The surface this binder covers runs from a helix across loops to a stretch of strand, mixing acidic and basic side chains with hydrophobic patches. It belongs to a DUF1795 domain-containing protein from a Planctomycetota bacterium.

Target sequence: MRYALLLLCFCSCTYALSKPIDLPKMGLRLCPPSGWVWEKFPTKHVFKPKDWTKEPRPTITVQAIPTEMELDSFMAADFRENIVKYEGFAPKSREQFMPGDDYDWGFNSWTYIRPDGLKMFVYRRYYELPEYVTTVTIEATEKDWARNHSLFEDFLNSIVVLVPKNKE

The starting design is a 66-residue minibinder: DEEKRKIIRRALNIIRNDIHLIMVKEIKANGYSEEGKKALKRFEDEFGDDGPLRKFLFNFLEKALE

Computed backbone of the complex, before any changes:
């Protein structure tokens, strides 16, 4: 029994998170999945698995979007754009009020159908920060989302806001 | 047909989004009441993915456009 438990732990370690990284221009600290490649662009950071055998690979995108919009209006505008942007757009979970907070963040999730017919699952979290909104978007095939749900949940739980909206 | 179903889905998604925003702004204007938060959650349960209100409206509109 002890060796079976050790084997299970060993088999699951490939989805462990990496060390924390600071993304000061995004206002966040987070732990990307271990073994994922970090691609830096002028306005966003993209993380993708290195050794994924099937396309499309899951992706995590962190992006800061300058805006004067309140979070509620920003999320609604983004949702309205997604309705038109995505074929077969089907909204899933949505939340904007967090317990005990002034609701400084929220999320939307949806599915859509790629041109090749694959069904995708998207989860987007929105952080209201001074003078911008930072989005964290996880996108995967619906099958890969289901298979890797705990890894993505652990990743999302690793996020720390470096610059709180309501610091007084 | 499939084109009609796409139009209905888009309309319902727009309606869901607009009502959600109105309710959130009302909640904020009333000091983030727990009653308002519960009402918003109930709306999202009824009108969200596979929600009974969404299903009812979809079927009603599909029949109306036959």
């Amino acid at each position: 029994m002890r060796y079976a438990l050790l084997l299970l732990c060993f088999c699951s370690c490939t989805y462990a998170l990496s060390k924390p990284i600071d993304l000061p221009k995004m206002g966040l600290r987070l732990c990307p999945p271990s073994g994922w490649v970090w691609e830096k662009f002028p306005t966003k950071h993209v993380f993708k698995p290195k050794d994924w055998t099937k396309e499309p690979r899951p992706t995590i995108t962190v992006q800061a979007i300058p805006t004067e919009m309140e979070l509620d209006s920003f999320m609604a505008a983004d949702f309205r754009e997604n309705i038109v942007k995505y074929e077969g757009f089907a909204p899933k979970s949505r939340e904007q009020f967090m317990p005990g907070d002034d609701y400084d963040w929220g999320f939307n999730s949806w599915t859509y159908i790629r041109p090749d017919g694959l069904k995708m699952f998207v989860y987007r979290r929105y952080y209201e920060l001074p003078e911008y909104v930072t989005t964290v978007t996880i996108e995967a095939t619906e099958k890969d989302w289901a298979r890797n749900h705990s890894l993505f949940e652990d990743f999302l739980n690793s996020i720390v806001v470096l610059v709180p909206k309501n610091k007084e | 047909d499939e084109e009609k179903r796409k139009i209905i889905r888009r309309a319902l998604n727009i309606i869901r989004n607009d009502i959600h925003l109105i309710m959130v702004k009302e909640i904020k204007a009333n000091g983030y009441s727990e009653e308002g938060k519960k009402a918003l959650k109930r709306f999202e349960d009824e009108f969200g993915d596979d929600g009974p209100l969404r299903k009812f409206l979809f079927n009603f509109l599909e029949k109306a456009l036959e």

All structures and binding effects here are computed predictions, not measurements.

The binder lays its first helix along the target. Its Arg10 and Asn13 rest on target Ile83, its Asn17 and Leu21 cover target Ala76, and its Lys25 and Lys28 meet target Glu70 and Asp72. Each variant mutates the working design, meaning the best binder so far, and replaces it only if predicted to do better.

Is the R10S variant predicted to bind the target more strongly?

Prediction: Yes, it appears to. In the binder's first helix, Arg10 lay against target Ile83, which the short serine only grazes. Elsewhere, binder Tyr32 picks up contact with target Gly100. These changes do not clearly explain the gain, but R10S enters the working design.

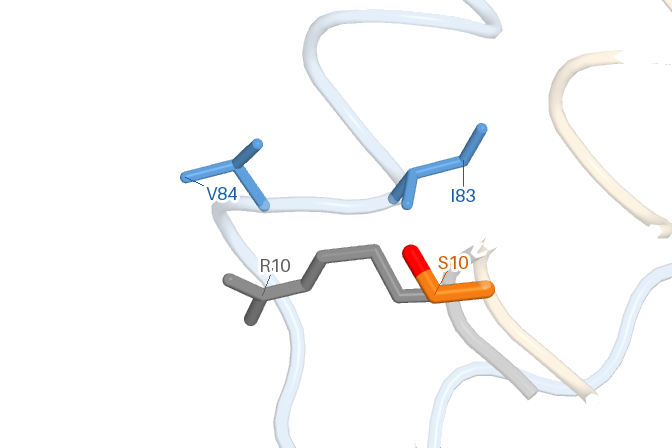
R10S beside target Ile83 and Val84, with the old side chain gray, the new one orange and target residues blue. The close-ups each come from a single predicted structure, whose polar contacts are dashed; only those that persist from model to model count as bonds in the text.

Is any binding benefit expected from K25H?

Prediction: None, it is a liability. Binder Lys25 formed a salt bridge with target Asp72 and a hydrogen bond to target Ser73. Histidine, shorter and mostly uncharged, manages only a hydrogen bond to Asp72. Losing the charge pairing probably accounts for the setback, and lysine stays.

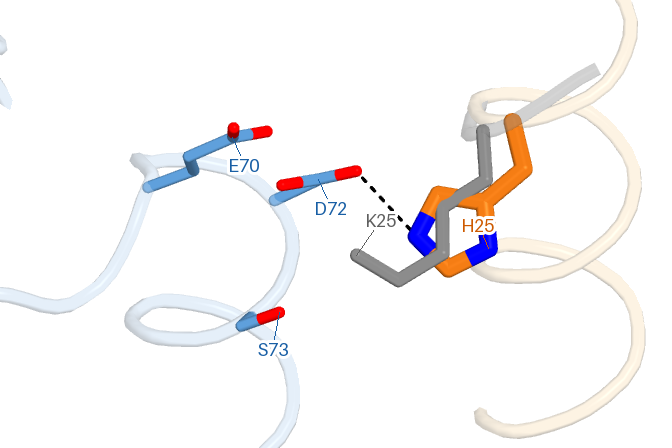
K25H with target Glu70, Asp72 and Ser73.

A quick check on K28F: gain, loss or wash?

Prediction: A large loss. Binder Lys28, late in the first helix, made salt bridges with target Glu70 and Asp72. With phenylalanine there, the binder cannot be placed reliably. A nonpolar ring is likely a poor partner for these carboxylates.

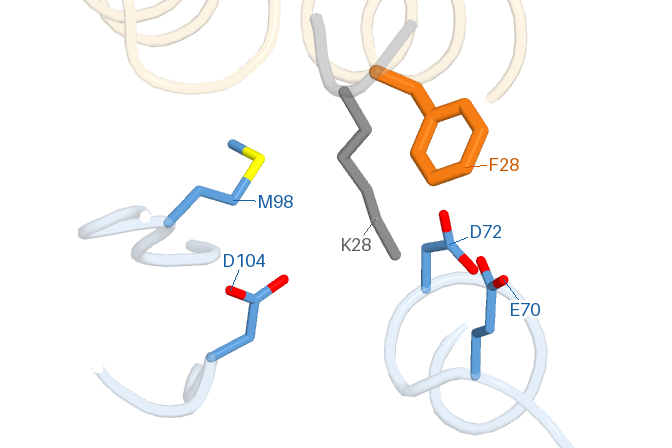
K28F laid onto the earlier pose, near target Glu70, Asp72, Met98 and Asp104.

How would you describe the modelled impact of K25E with Y32E?

Prediction: Strongly negative, most likely. Binder Lys25 paired with target Asp72, while Tyr32, in the binder loop after the first helix, leaned on target Met98 and Gly100. No dependable complex emerges with the glutamates. Repulsion from this acidic region is plausible, though the mutations cannot be judged separately.

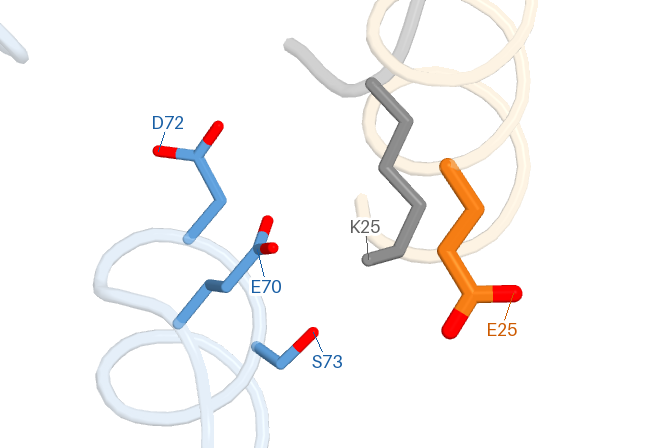
K25E with target Glu70, Asp72 and Ser73.

Does the variant with D18E and V24P retain less predicted affinity than the working design?

Prediction: Yes, far less. Binder Asp18 formed a salt bridge with target Arg80, and binder Val24 nestled against target Asp72, Gln96 and Met98. The variant's position is uncertain. Proline lacks the backbone hydrogen a helix needs, making it the likelier culprit, but the longer glutamate may contribute.

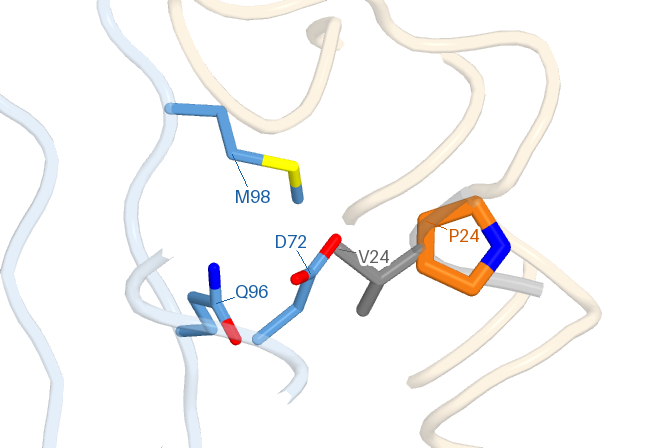
V24P superimposed on the earlier pose, with target Asp72, Gln96 and Met98.

Is the L21K variant predicted to bind more strongly?

Prediction: No, it appears to bind much more weakly. Binder Leu21 covered target Asp72 and Ala76, and with lysine no convincing arrangement is found. Despite the nearby aspartate, this spot seems to need nonpolar packing, perhaps because partly burying a charge is costly.

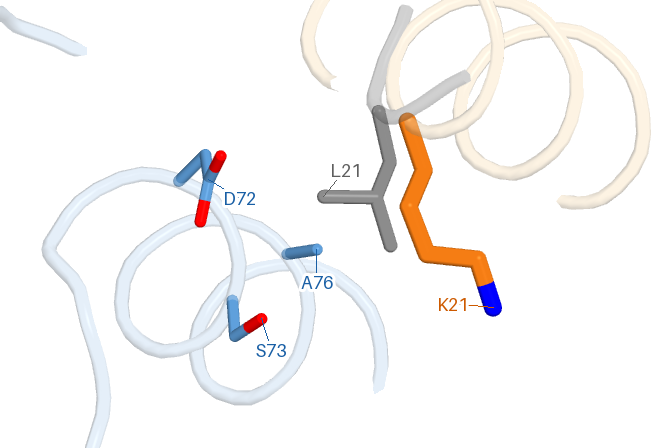
L21K laid onto the earlier pose, with target Asp72, Ser73 and Ala76.

Should we expect any binding benefit from K28Y?

Prediction: None, it is a serious liability. Tyrosine cannot reproduce the salt bridges from binder Lys28 to target Glu70 and Asp72, and the binder's placement is unresolved. Adding a hydroxyl to the ring apparently does not make an aromatic residue suitable here.

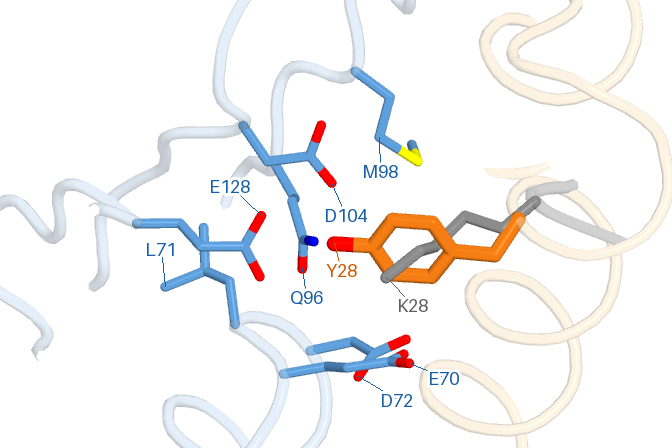
K28Y overlaid on the earlier pose, among target residues including Glu70, Asp72, Met98 and Asp104.

What about H20A: gain, loss or wash?

Prediction: A loss. His20, in the binder's first helix, rested against target Arg94. With alanine the binder sits differently, and the small side chain merely brushes target Ile83. The histidine ring may help hold the helix in position.

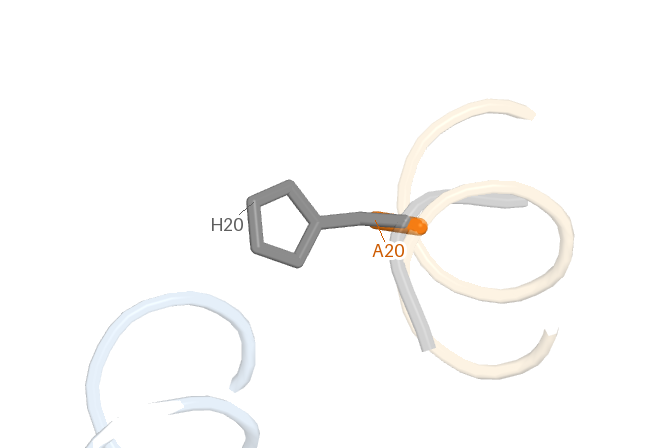
H20A with the old binder laid onto the new pose, and no target residue near enough to draw.

How would you describe the computed effect of I14A with D49E?

Prediction: Very negative, most likely. Binder Ile14 lightly touched target Arg80 and Ile83, and Asp49, in a binder loop, lay against target Lys92 in a salt bridge. The binder now adopts another pose, in which neither new residue keeps a lasting contact. Preserving the charge at position 49 is not enough here, though either mutation could be responsible.

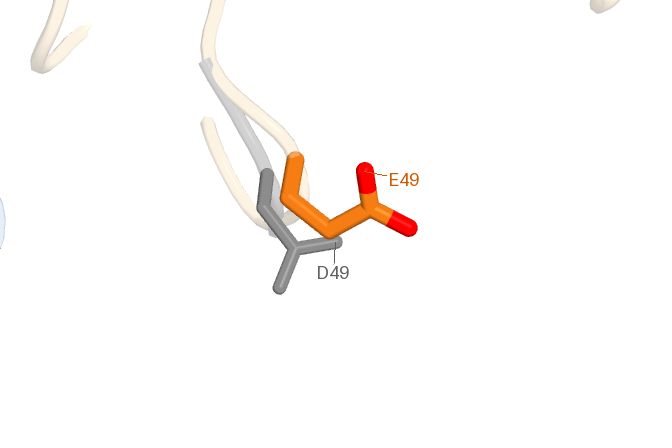
D49E with the old binder laid onto the new pose, and no target residue within drawing range.

Does the variant with I27W and K37W hold less predicted affinity than the working design?

Prediction: Yes, much less. Binder Ile27 touched target Met98, and Lys37, in the binder's second helix, hydrogen-bonded to that methionine's backbone. No trustworthy pose remains. The bulky tryptophans may crowd the same small area, but their separate effects are unknown.

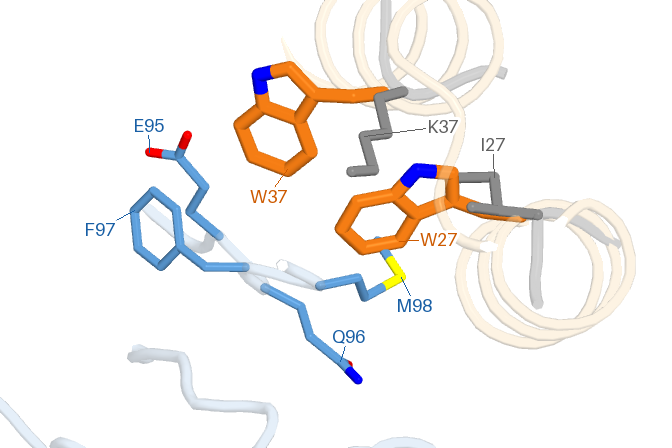
I27W and K37W laid onto the earlier pose, with target Glu95, Gln96, Phe97 and Met98.

Is the variant with K28R and D49N predicted to bind more strongly?

Prediction: No, it appears far weaker. Binder Arg28 keeps the salt bridge to target Asp72 but trades target Glu70 for Asp104. Neutral Asn49 on the binder loses the salt bridge to target Lys92 and hardly reaches it, while binder Val24 leaves target Met98. The lost charge pair may matter, although the arginine could also be at fault.

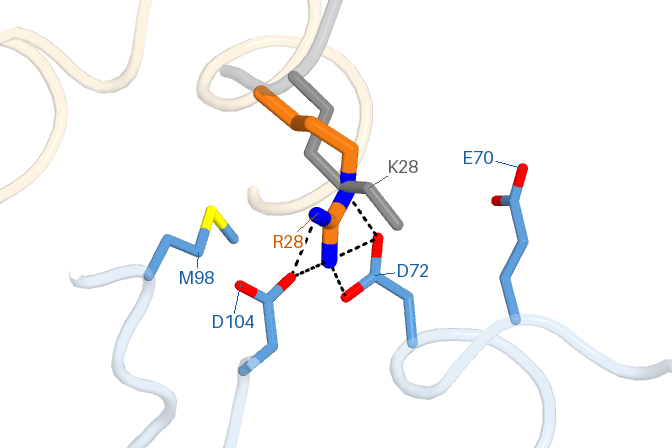
K28R with target Glu70, Asp72, Met98 and Asp104.

Is there any predicted binding benefit from N13W with D18W?

Prediction: None, the pair is a major liability. Binder Asn13 fitted against target Ile83 and Pro91, and binder Asp18 paired with target Arg80. With both first-helix positions enlarged, the complex cannot be modelled with confidence. Excess bulk, the missing salt bridge or both could explain it.

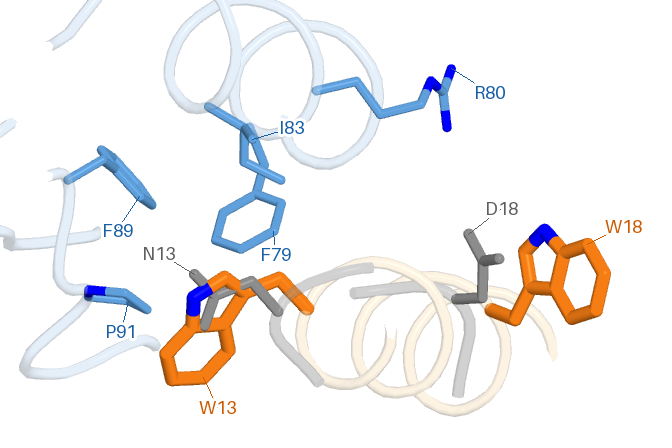
N13W and D18W with target Phe79, Arg80, Ile83, Phe89 and Pro91.

A quick check on Y32G: gain, loss or wash?

Prediction: A large loss. Binder Tyr32 lay on target Met98 and Gly100, whereas glycine makes no persistent contact. Binder Val24 also loses target Met98, and a new salt bridge from binder Lys41 to target Glu95 does not compensate. The loop probably needs a side chain that reaches the target, and glycine may also loosen it.

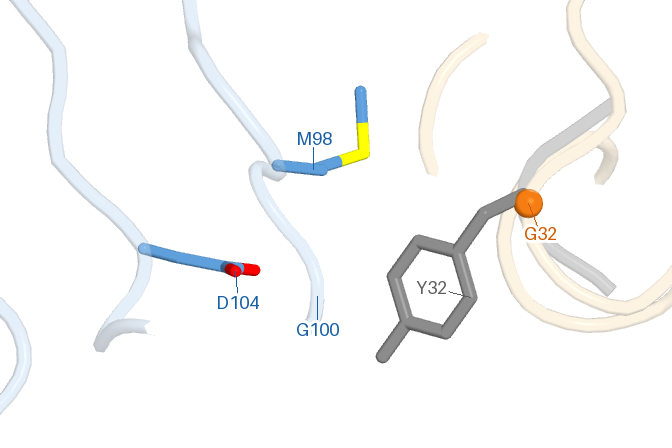
Y32G with target Met98, Gly100 and Asp104.

How would you describe the modelled impact of I27V with Y32R?

Prediction: Positive, most likely. Binder Val27 touches target Met98 as isoleucine did. Binder Arg32 also stays on Met98, giving up target Gly100 but forming a salt bridge with target Asp104, while binder Val24 slips off Met98. The new charge pair is an appealing explanation, though neither mutation is tested alone. Both join R10S in the working design.

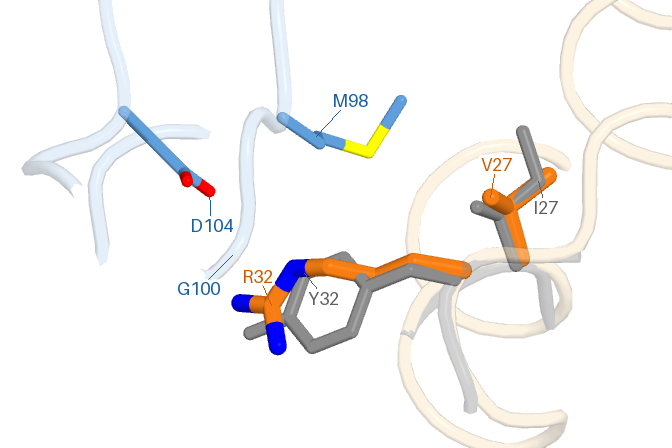
I27V and Y32R with target Met98, Gly100 and Asp104.

Does the variant with S10R and R16Y retain less predicted affinity than the working design?

Prediction: No, it holds more. Where serine grazed target Ile83, the restored binder Arg10 hydrogen-bonds to the backbone of target Val84. Binder position 16 exchanges a hydrogen bond to the backbone of target Lys92 for ring packing against target Pro91 and Arg94.

Neighbors adjust too. Binder Asn13 leaves target Pro91 and bonds to the backbone of target Phe89, binder Ile14 and Val24 settle against target Arg80 and Gln96 respectively, and binder Val27 and Lys28 release target Met98. The first helix may be better seated, but the credit cannot be divided. Both mutations are kept, undoing R10S.

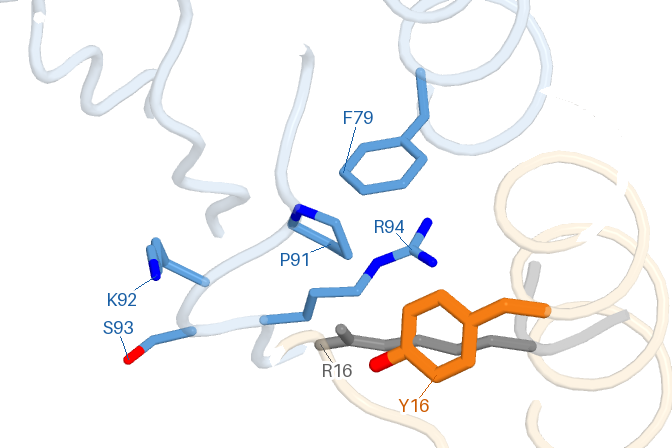
R16Y with target Phe79, Pro91, Lys92, Ser93 and Arg94.

Is the variant with N13R and R32G predicted to bind more strongly?

Prediction: No, it appears much weaker. Binder Arg13 keeps asparagine's contacts and adds packing against target Phe89 and Pro91. However, binder Gly32 loses arginine's contact with target Phe97 and its salt bridge to target Asp104. Binder Ile14 also leaves target Arg80, and binder Tyr16 leaves target Pro91 and Arg94. The earlier Y32G result casts suspicion on glycine, although Arg13 may disturb its neighbors.

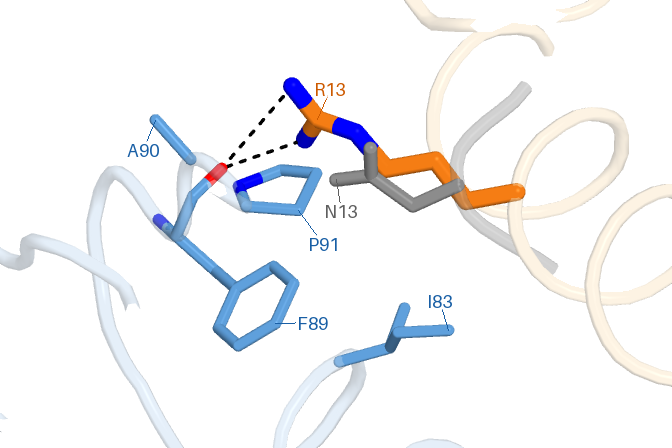
N13R with target Ile83, Phe89, Ala90 and Pro91.

Is any binding benefit expected from N13A with Y16W?

Prediction: None, together they are a liability. Binder Ala13 touches target Ile83, Phe89 and Pro91 but loses the hydrogen bond to the Phe89 backbone. Binder Trp16 spreads further than tyrosine, covering target Pro91 through Arg94. Among other shifts, binder His20 gains a hydrogen bond to target Arg94, while binder Val27 and Lys28 leave target Phe97. These mixed changes offer no clear cause, and neither mutation is kept.

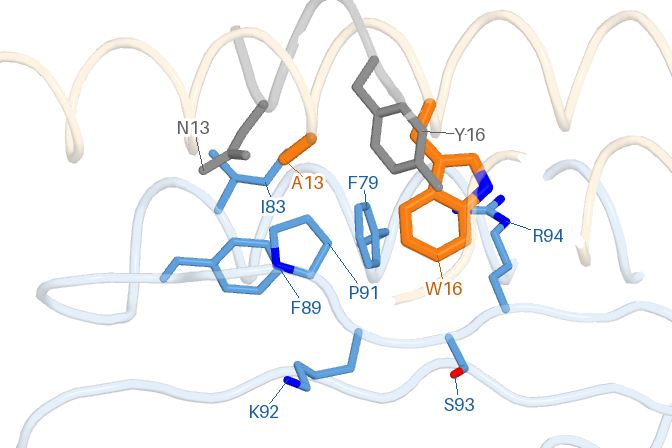
N13A and Y16W with target residues including Ile83, Phe89, Pro91 and Arg94.

The best design overall carries R16Y, I27V and Y32R, with position 10 back at its original arginine. It is predicted to be far better than the start, and its interface is modelled with confidence.

Final sequence: DEEKRKIIRRALNIIYNDIHLIMVKEVKANGRSEEGKKALKRFEDEFGDDGPLRKFLFNFLEKALE

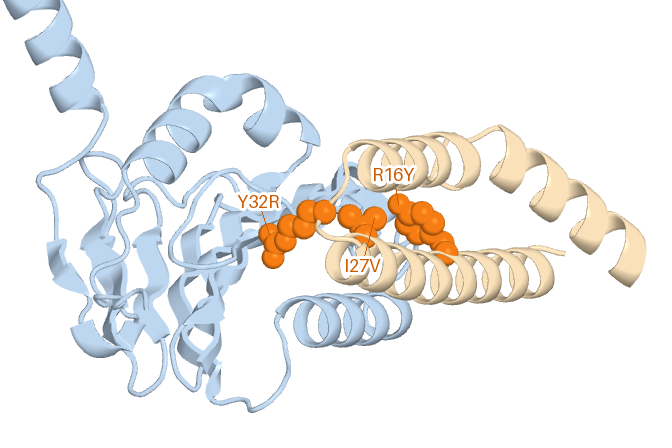
The final complex, with the target pale blue, the binder pale orange and side chains that differ from the start as orange spheres.

For this target, the predictions favor an unbroken helix that presents positive charge to the acidic patch. That means lysines at binder positions 25 and 28 facing target Asp72, followed by a long side chain at loop position 32, where arginine can both lie on target Phe97 and pair with target Asp104. Mid-helix, they favor nonpolar Leu21 on target Ala76 and the His20 ring on target Arg94.

With less direct support, since they changed only in pairs, the predictions also favor binder Tyr16 over target Pro91, a hydrogen-bonding Asn13, aliphatic residues at binder positions 14, 24 and 27, and binder Asp49 beside target Lys92. Binder Asn17 contacts target Ala76, Phe79 and Arg94 but is never varied.

The predictions argue against aromatic residues at binder position 28, histidine at 25, lysine at 21, alanine at 20 and glycine at 32. The paired variants add warnings against acids facing the acidic patch, proline within the helix, and tryptophans placed where smaller side chains already fit.